# Fitting a helical minibinder to YjaB

The putative N-acetyltransferase YjaB presents a chemically mixed site, with aromatic and aliphatic side chains close to carboxylates and amides. A binder has to cover the greasy surface while leaving the polar groups with partners or access to water. Ours is a 94-residue helical minibinder. Every structure and effect here is predicted, and none rests on measurement.

Target sequence: MQIRQAVSDDHDVLLDIWLRSVRATHTFLSEDDIQFFLPLVRDQALVELELWVLVAEDDAAIGFMGLAGNQLEALFLAPEQRRRGGGRLLVQHAQQRKGLLSVDVNEQNPMAKRFYESCGFVVVGRSECDGSGKPFPLLQMRQLVAG

Starting binder: SREEAVREGARGLRRALREFMRALAAYRAVEDPEEFERLDRLVERLRGEVKGAYRRWMAALQRAGRKRTDEDRELLLEFFRFMFMLMGFERRKR

This is the structural model for those sequences.
């Protein structure tokens, strides 16, 4: 597996990775929700974020991450590629380029929390949903120097 | 003005997100069956209101026709994180 920066021609396959990932893993999202979020991902997230693509040995895109500075905003793998070390490779690549990383994790998603802990992140705070304008409570995690 | 519409749209979206989060927190903690039913309906309604607020804000941005500011981008990322929260949330059963 190798990592490269995304080009605009990648966006359709990255959108497909996102779509397959969310359909495989989420029980709260209806199809109406997915269709609502699809143009957000296509037209906003993939355009606004710094994107790095995980490619298989046959050059197929199998995952990606989106960065904003040192904040990891998105990390998606094709469902069949999960638990193969691809997520860790993407995080390591981002750390090499950005230094110590930050990520916000839904506090009700223990699998994501455990994954980031395995990558050297620790919980350093919890976002508030009061007058700060933040939309909901998230665990704020920061990577330790050992990355 | 077009910039006033953008600011009003952004305030509306942040308000809708805050209201949704407050209702969602109550929904996750509730034990009383009648209150659960009310909160379940409230969460569903507020989810729809968040989507509506997003659409109005995005339409205002489109009408403004200017490059996105750092503030615009930050709110887009906050809304993207809202999507992530929904992706990790399971509905409770009665």
């Amino acid at each position: 597996m190798q990592i490269r920066q995304a080009v605009s021609d990648d966006h359709d396959v990255l959108l497909d990775i996102w779509l397959r990932s969310v359909r495989a893993t989420h029980t709260f999202l209806s199809e109406d929700d997915i269709q609502f979020f699809l143009p957000l991902v296509r037209d906003q997230a993939l355009v606004e974020l710094e994107l790095w693509v995980l490619v298989a040995e046959d050059d197929a895109a199998i995952g990606f991450m989106g960065l904003a500075g040192n904040q990891l905003e998105a990390l998606f793998l094709a469902p069949e590629q999960r638990r193969r070390g691809g997520g860790r490779l993407l995080v390591q690549h981002a750390q090499q380029r950005k230094g110590l990383l930050s990520v916000d994790v839904n506090e009700q998603n223990p699998m994501a929390k455990r994954f980031y802990e395995s990558c050297g992140f620790v919980v350093v705070g919890r976002s508030e949903c009061d007058g700060s304008g933040k939309p909901f409570p998230l665990l704020q995690m920061r990577q330790l120097v050992a990355g | 003005s077009r910039e006033e519409a953008v600011r009003e749209g952004a305030r509306g979206l942040r308000r809708a997100l805050r209201e949704f989060m407050r209702a969602l927190a109550a929904y996750r903690a509730v034990e009383d069956p009648e209150e659960f039913e009310r909160l379940d309906r409230l969460v569903e309604r507020l989810r729809g209101e968040v989507k509506g607020a997003y659409r109005r804000w995005m339409a205002a941005l489109q009408r403004a026709g200017r490059k996105r500011t750092d503030e615009d981008r930050e709110l887009l990322l906050e809304f993207f994180r809202f999507m992530f929260m929904l992706m990790g949330f399971e509905r409770r059963k009665r």

Both chains have a Phe36, so watch which one is meant.

## 1. Leucine 86 to lysine

Built from the starting design, the leucine 86 to lysine variant is predicted to be a far weaker binder. Leu86, on the binder's third helix, lies against target Phe28, Leu29 and Phe37. With lysine, the binder cannot be placed reliably, probably because burying a charge among those side chains is costly. Leucine stays.

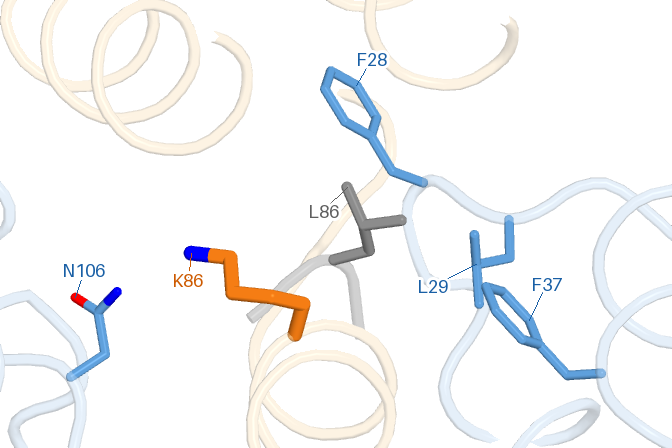
Leucine 86 to lysine, with the old side chain gray, the new one orange, and target Phe28, Leu29, Phe37 and Asn106 blue. Dashes in these pictures mark polar contacts in a single prediction; the text follows the consensus of the predictions, so the two can differ.

## 2. Glycine 88 to leucine

With glycine 88 to leucine, predicted affinity is maintained. At the end of helix 3, glycine grazes target Asn106 and Gln108. Leucine only brushes target Asn109, and binder Met85 loses its backbone hydrogen bond to target Asn106. The added carbon seems to find little to cover, and we keep glycine.

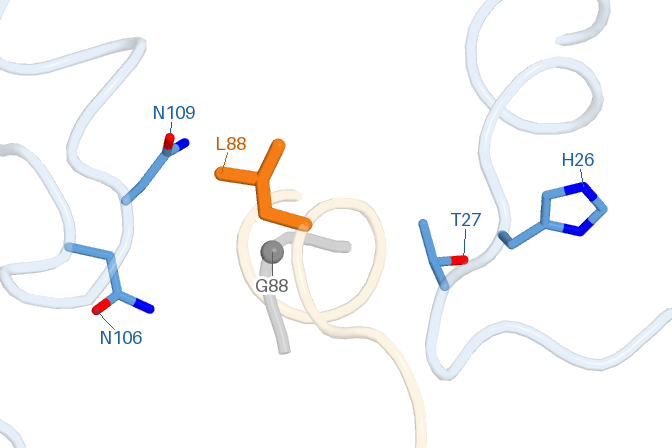
Glycine 88 to leucine beside target His26, Thr27, Asn106 and Asn109.

## 3. Arginine 28 to phenylalanine

For the arginine 28 to phenylalanine variant, computed binding strength grows. From helix 1, arginine scarcely reaches target Gln108 and Pro137, whereas the new ring rests on the target's own Phe28. Binder Phe89 also picks up target Asn106. Covering one aromatic ring with another plausibly explains the gain, and this becomes the best design so far.

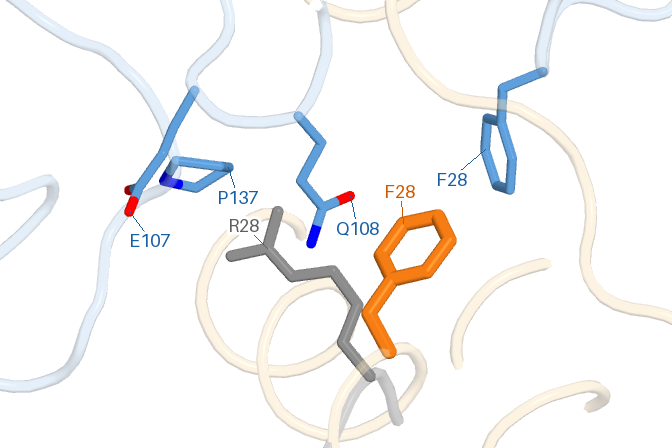
Arginine 28 to phenylalanine with target Phe28, Gln108 and Pro137.

## 4. Methionine 85 to isoleucine

Changing methionine 85 to isoleucine impairs modelled binding. This helix 3 methionine contacts target Asn106 and Phe136, and its backbone hydrogen-bonds to that asparagine. Isoleucine keeps target Phe136 and adds Leu138 but loses Asn106. Its branched shape may fit less well, despite contacts gained elsewhere. Methionine is retained.

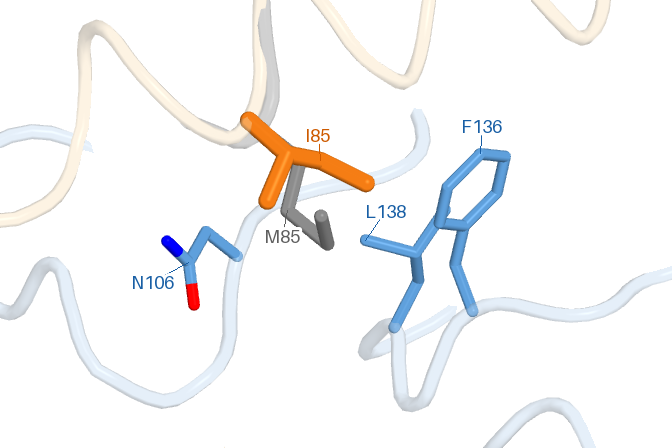
Methionine 85 to isoleucine near target Asn106, Phe136 and Leu138.

## 5. Glutamate 90 to arginine

After glutamate 90 to arginine, predicted binding remains comparable. In the loop following helix 3, either residue only skims target His26, Thr27 and Phe28, which may be why reversing the charge matters so little. Glutamate stays.

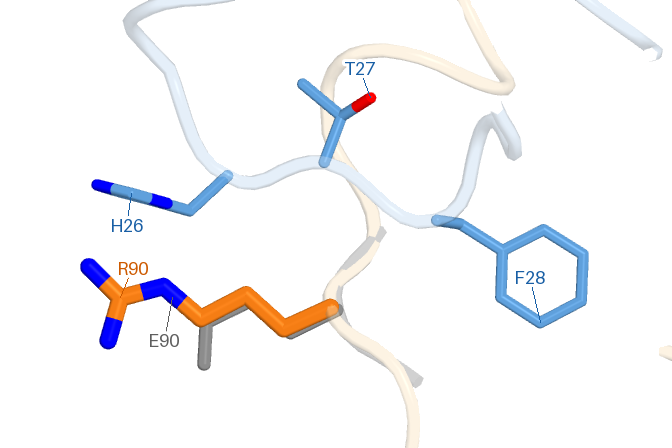
Glutamate 90 to arginine alongside target His26, Thr27 and Phe28.

## 6. Arginine 68 to methionine

The arginine 68 to methionine variant is expected to bind more weakly than the best design so far. From the loop before helix 3, arginine hydrogen-bonds to target Gln44 and forms a salt bridge with Glu48. Methionine has no persistent contact with the target, and binder Tyr54 slips off target Phe36. The lost polar anchor is the likely cost, so arginine remains.

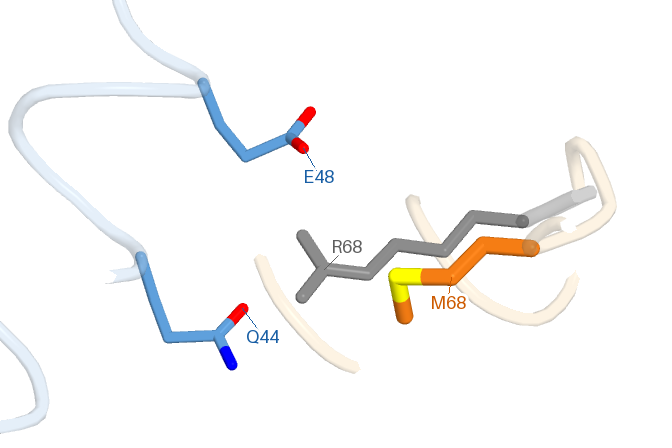
Arginine 68 to methionine with target Gln44 and Glu48.

## 7. Arginine 47 to tyrosine, lysine 51 to methionine

With arginine 47 to tyrosine and lysine 51 to methionine, predicted affinity worsens. Both original helix 2 residues form salt bridges with target Asp33. Tyrosine still hydrogen-bonds to it and both replacements reach target Phe37, but the charge pairs are gone, and binder Phe79 leaves target Phe36 and Phe37. The new contacts apparently fail to repay these losses. Neither edit is kept.

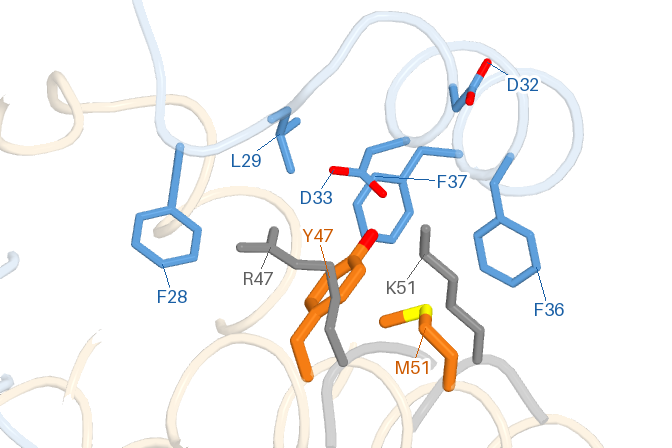
Arginine 47 to tyrosine and lysine 51 to methionine near target Phe28, Asp33, Phe36 and Phe37.

## 8. Phenylalanine 36 to glutamine, phenylalanine 79 to isoleucine

For the binder carrying phenylalanine 36 to glutamine and phenylalanine 79 to isoleucine, computed binding strength shrinks. Position 36, on helix 2, has no lasting target contact in either form. On helix 3, Phe79 spans target Phe36, Phe37 and Leu40, while isoleucine reaches only Leu40. Reduced coverage is a reasonable explanation, though the glutamine could act indirectly. Both edits are dropped.

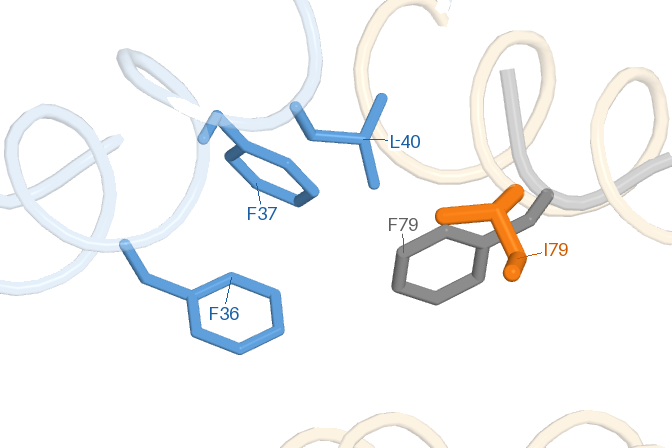
Phenylalanine 79 to isoleucine beside target Phe36, Phe37 and Leu40.

## 9. Lysine 51 to phenylalanine, phenylalanine 80 to methionine

Changing lysine 51 to phenylalanine and phenylalanine 80 to methionine impairs predicted binding. The ring at 51 meets target Phe36 and Phe37 but gives up the salt bridge to Asp33. On helix 3, Phe80 touches target Leu40, Gln44 and Ala45, of which methionine keeps only Ala45. Either loss could matter, and neither edit goes forward.

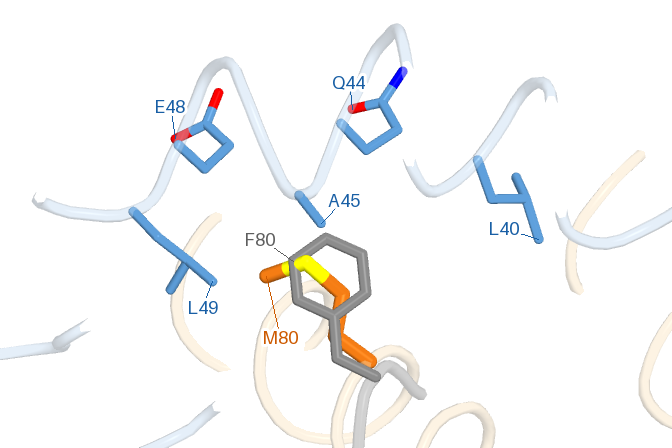
Phenylalanine 80 to methionine with target Leu40, Gln44, Ala45 and Glu48.

## 10. Phenylalanine 89 to leucine

After phenylalanine 89 to leucine, modelled binding improves. This loop residue keeps its main-chain hydrogen bond to the backbone of target Phe28 and its contacts with target Phe28, Asn106 and Gln108, shedding Pro137. The backbone of binder Gly88 now bonds to target Asn109, and binder Phe28 reaches target Gln108. Perhaps the smaller side chain lets the loop settle. This is now the best design so far.

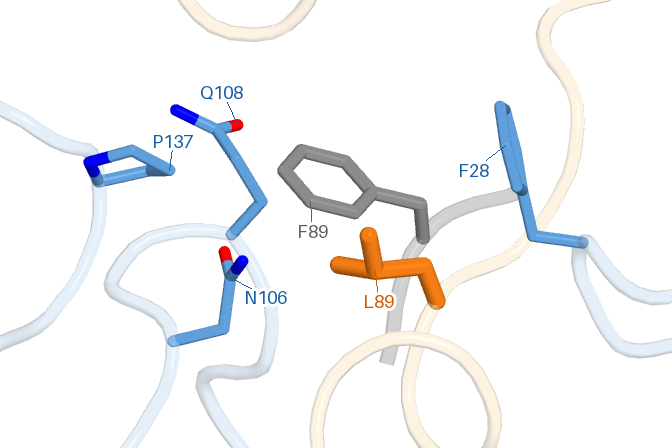
Phenylalanine 89 to leucine among target Phe28, Asn106, Gln108 and Pro137.

## 11. Arginine 55 to valine

The arginine 55 to valine variant is predicted to be neither stronger nor weaker than the best design so far. Both side chains lean from helix 2 onto target Phe36, suggesting that this contact does not need the charge. Arginine stays.

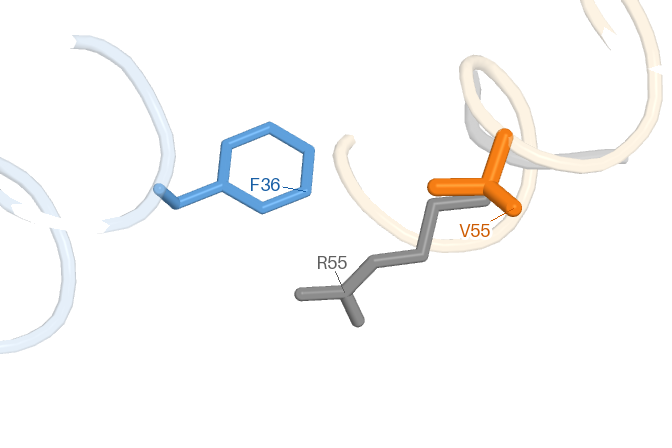
Arginine 55 to valine next to target Phe36.

## 12. Arginine 47 to lysine, methionine 58 to phenylalanine

With arginine 47 to lysine and methionine 58 to phenylalanine, computed affinity improves. Lysine preserves the salt bridge to target Asp33, lies against that residue, and trades packing with target Phe28 for a hydrogen bond to its backbone. Further along helix 2, phenylalanine covers target Gln44, which methionine only grazed. Either edit may supply the gain, and both are carried forward.

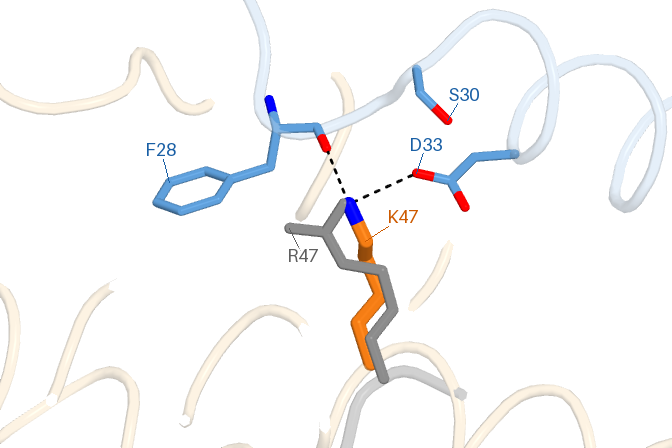
Arginine 47 to lysine with target Phe28, Ser30 and Asp33.

## 13. Phenylalanine 80 to leucine, phenylalanine 82 to tryptophan

For the phenylalanine 80 to leucine and phenylalanine 82 to tryptophan variant, predicted binding strength grows. Leucine holds target Ala45 but releases Leu40, Gln44 and Glu48, while tryptophan meets target Phe37 as its predecessor did. Nearby, binder Arg81 gains packing against target Asp104, and binder Phe84 against target Ala45. Helix 3 may seat better, but the contacts offer no clear explanation. Both edits join the best design so far.

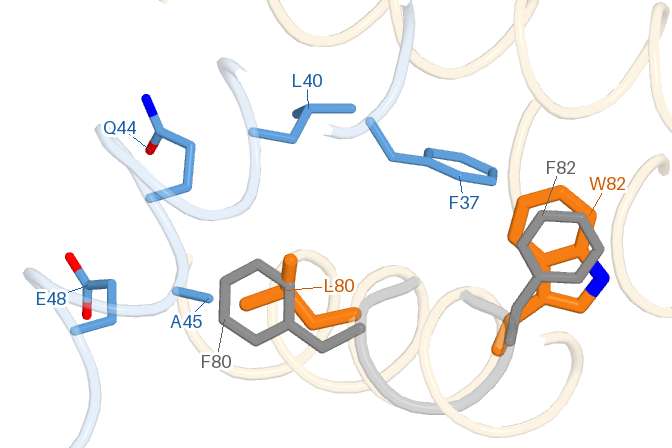
Phenylalanine 80 to leucine and phenylalanine 82 to tryptophan near target Phe37, Leu40, Gln44, Ala45 and Glu48.

## 14. Leucine 80 to asparagine, leucine 86 to histidine

Changing leucine 80 to asparagine and leucine 86 to histidine impairs modelled binding. Asparagine still touches target Ala45. Histidine leaves target Leu29 and Phe37 to hydrogen-bond with target Asn106, which loses its contact with binder Met85. The new bond probably cannot make up for the hydrophobic contact lost, though the two effects cannot be separated. Both leucines stay.

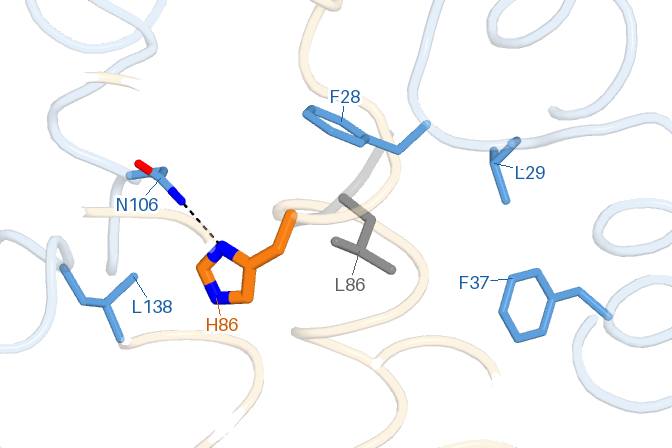
Leucine 86 to histidine among target Phe28, Leu29, Phe37 and Asn106.

## 15. Phenylalanine 28 to tyrosine

After the binder's phenylalanine 28 to tyrosine edit, expected binding remains comparable. Either ring sits against target Phe28 and Gln108, so the hydroxyl seems to add little. A salt bridge appears between binder Arg22 and target Asp130 without net benefit. We keep phenylalanine.

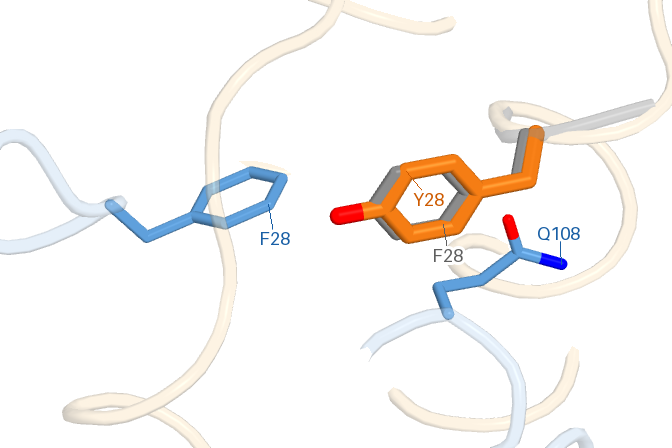
Binder phenylalanine 28 to tyrosine beside target Phe28 and Gln108.

## 16. Leucine 76 to histidine, leucine 86 to threonine

Made from the best design so far, the leucine 76 to histidine and leucine 86 to threonine variant is predicted to be the weaker binder. On helix 3, Leu76 rests against target Glu48, whereas histidine hydrogen-bonds to both Gln44 and Glu48. Threonine hardly reaches target Leu29 and Phe37. Leaving that patch underfilled is a plausible cause, although histidine may contribute. Neither edit is kept.

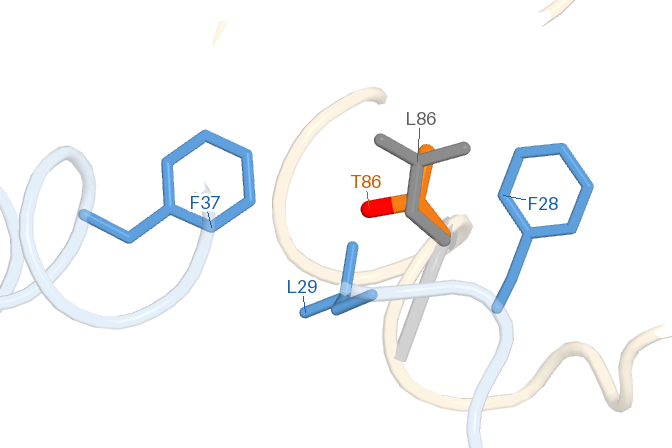
Leucine 86 to threonine with target Phe28, Leu29 and Phe37.

## 17. Methionine 87 to arginine

With methionine 87 to arginine, computed affinity is maintained. Methionine projects from helix 3 among target Trp18, Val22, Leu29 and Phe76. Arginine keeps Val22 and Phe76 and hydrogen-bonds to target Ser21 and the backbone of target Leu75. Those partners may offset the cost of bringing a charge into this pocket. Methionine remains.

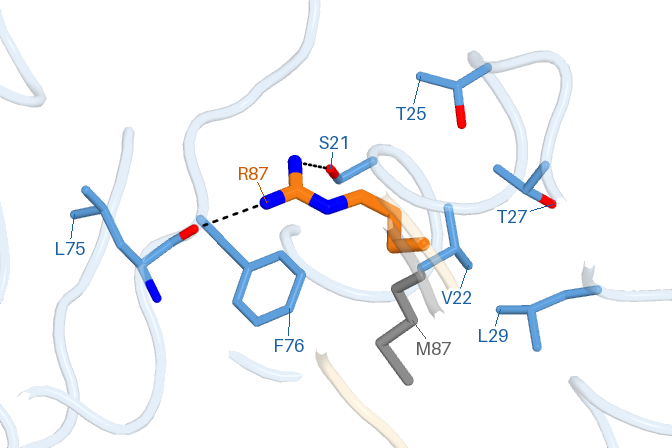
Methionine 87 to arginine near target Ser21, Val22, Leu29, Leu75 and Phe76.

## 18. Tyrosine 27 to glutamine, leucine 80 to alanine

For the tyrosine 27 to glutamine and leucine 80 to alanine variant, predicted binding strength shrinks sharply. On helix 1, tyrosine covers target Phe28, which glutamine merely brushes, and binder Val43 loses that ring too. Alanine gives up target Ala45 and just grazes Leu40, while binder Arg73 and Leu76 lose interactions with target Glu48. Loosening two regions at once may explain the size of the drop. Both edits are discarded.

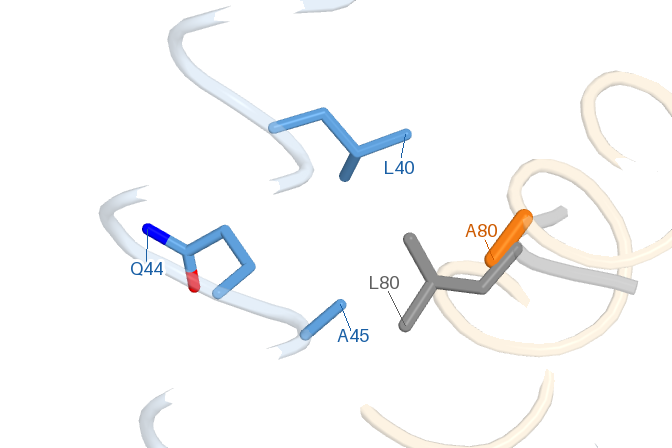
Leucine 80 to alanine beside target Leu40, Gln44 and Ala45.

## What YjaB asks of a binder

The best overall is design 13, with a confidently modelled interface and far better predicted binding than the start. It carries arginine 28 to phenylalanine, arginine 47 to lysine, methionine 58 to phenylalanine, phenylalanine 80 to leucine, phenylalanine 82 to tryptophan and phenylalanine 89 to leucine.

Final binder: SREEAVREGARGLRRALREFMRALAAYFAVEDPEEFERLDRLVERLKGEVKGAYRRWFAALQRAGRKRTDEDRELLLEFLRWMFMLMGLERRKR

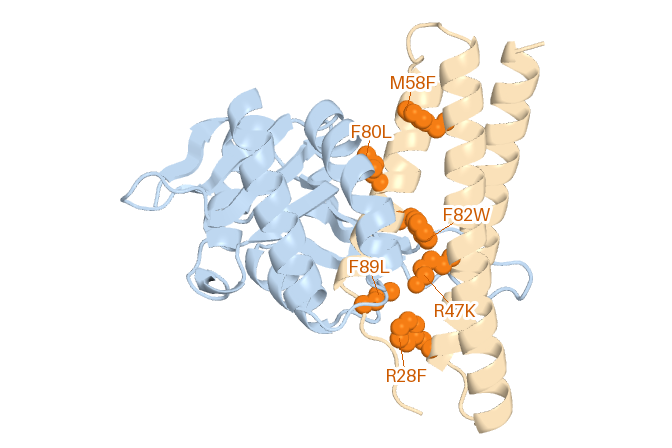
The final complex, with the target pale blue, the binder pale orange and side chains that differ from the start as orange spheres.

The predictions favor a hydrophobic face on binder helix 3, made of Phe79, Leu80, Trp82, Met83, Phe84, Met85, Leu86 and Met87. The clearest preferences there are leucine at 86, against target Leu29 and Phe37, and methionine over isoleucine at 85. They also favor enclosing target Phe28 with an aromatic ring at binder position 28 and a leucine at 89 whose backbone pairs with the target's. Support for binder Tyr27, Phe58, Phe79, Leu80 and Trp82 comes only from paired edits.

Around this core, the favored designs match target acids with binder cations: Arg68 at Glu48 and, on evidence from paired edits, Lys47 and Lys51 at Asp33. Binder positions 55, 88 and 90 tolerate the substitutions tried, and 87 accepts an arginine that finds polar partners. The predictions argue against trading those salt bridges for hydrophobic contact, putting a charged or polar residue at 86, or uncovering target Phe28.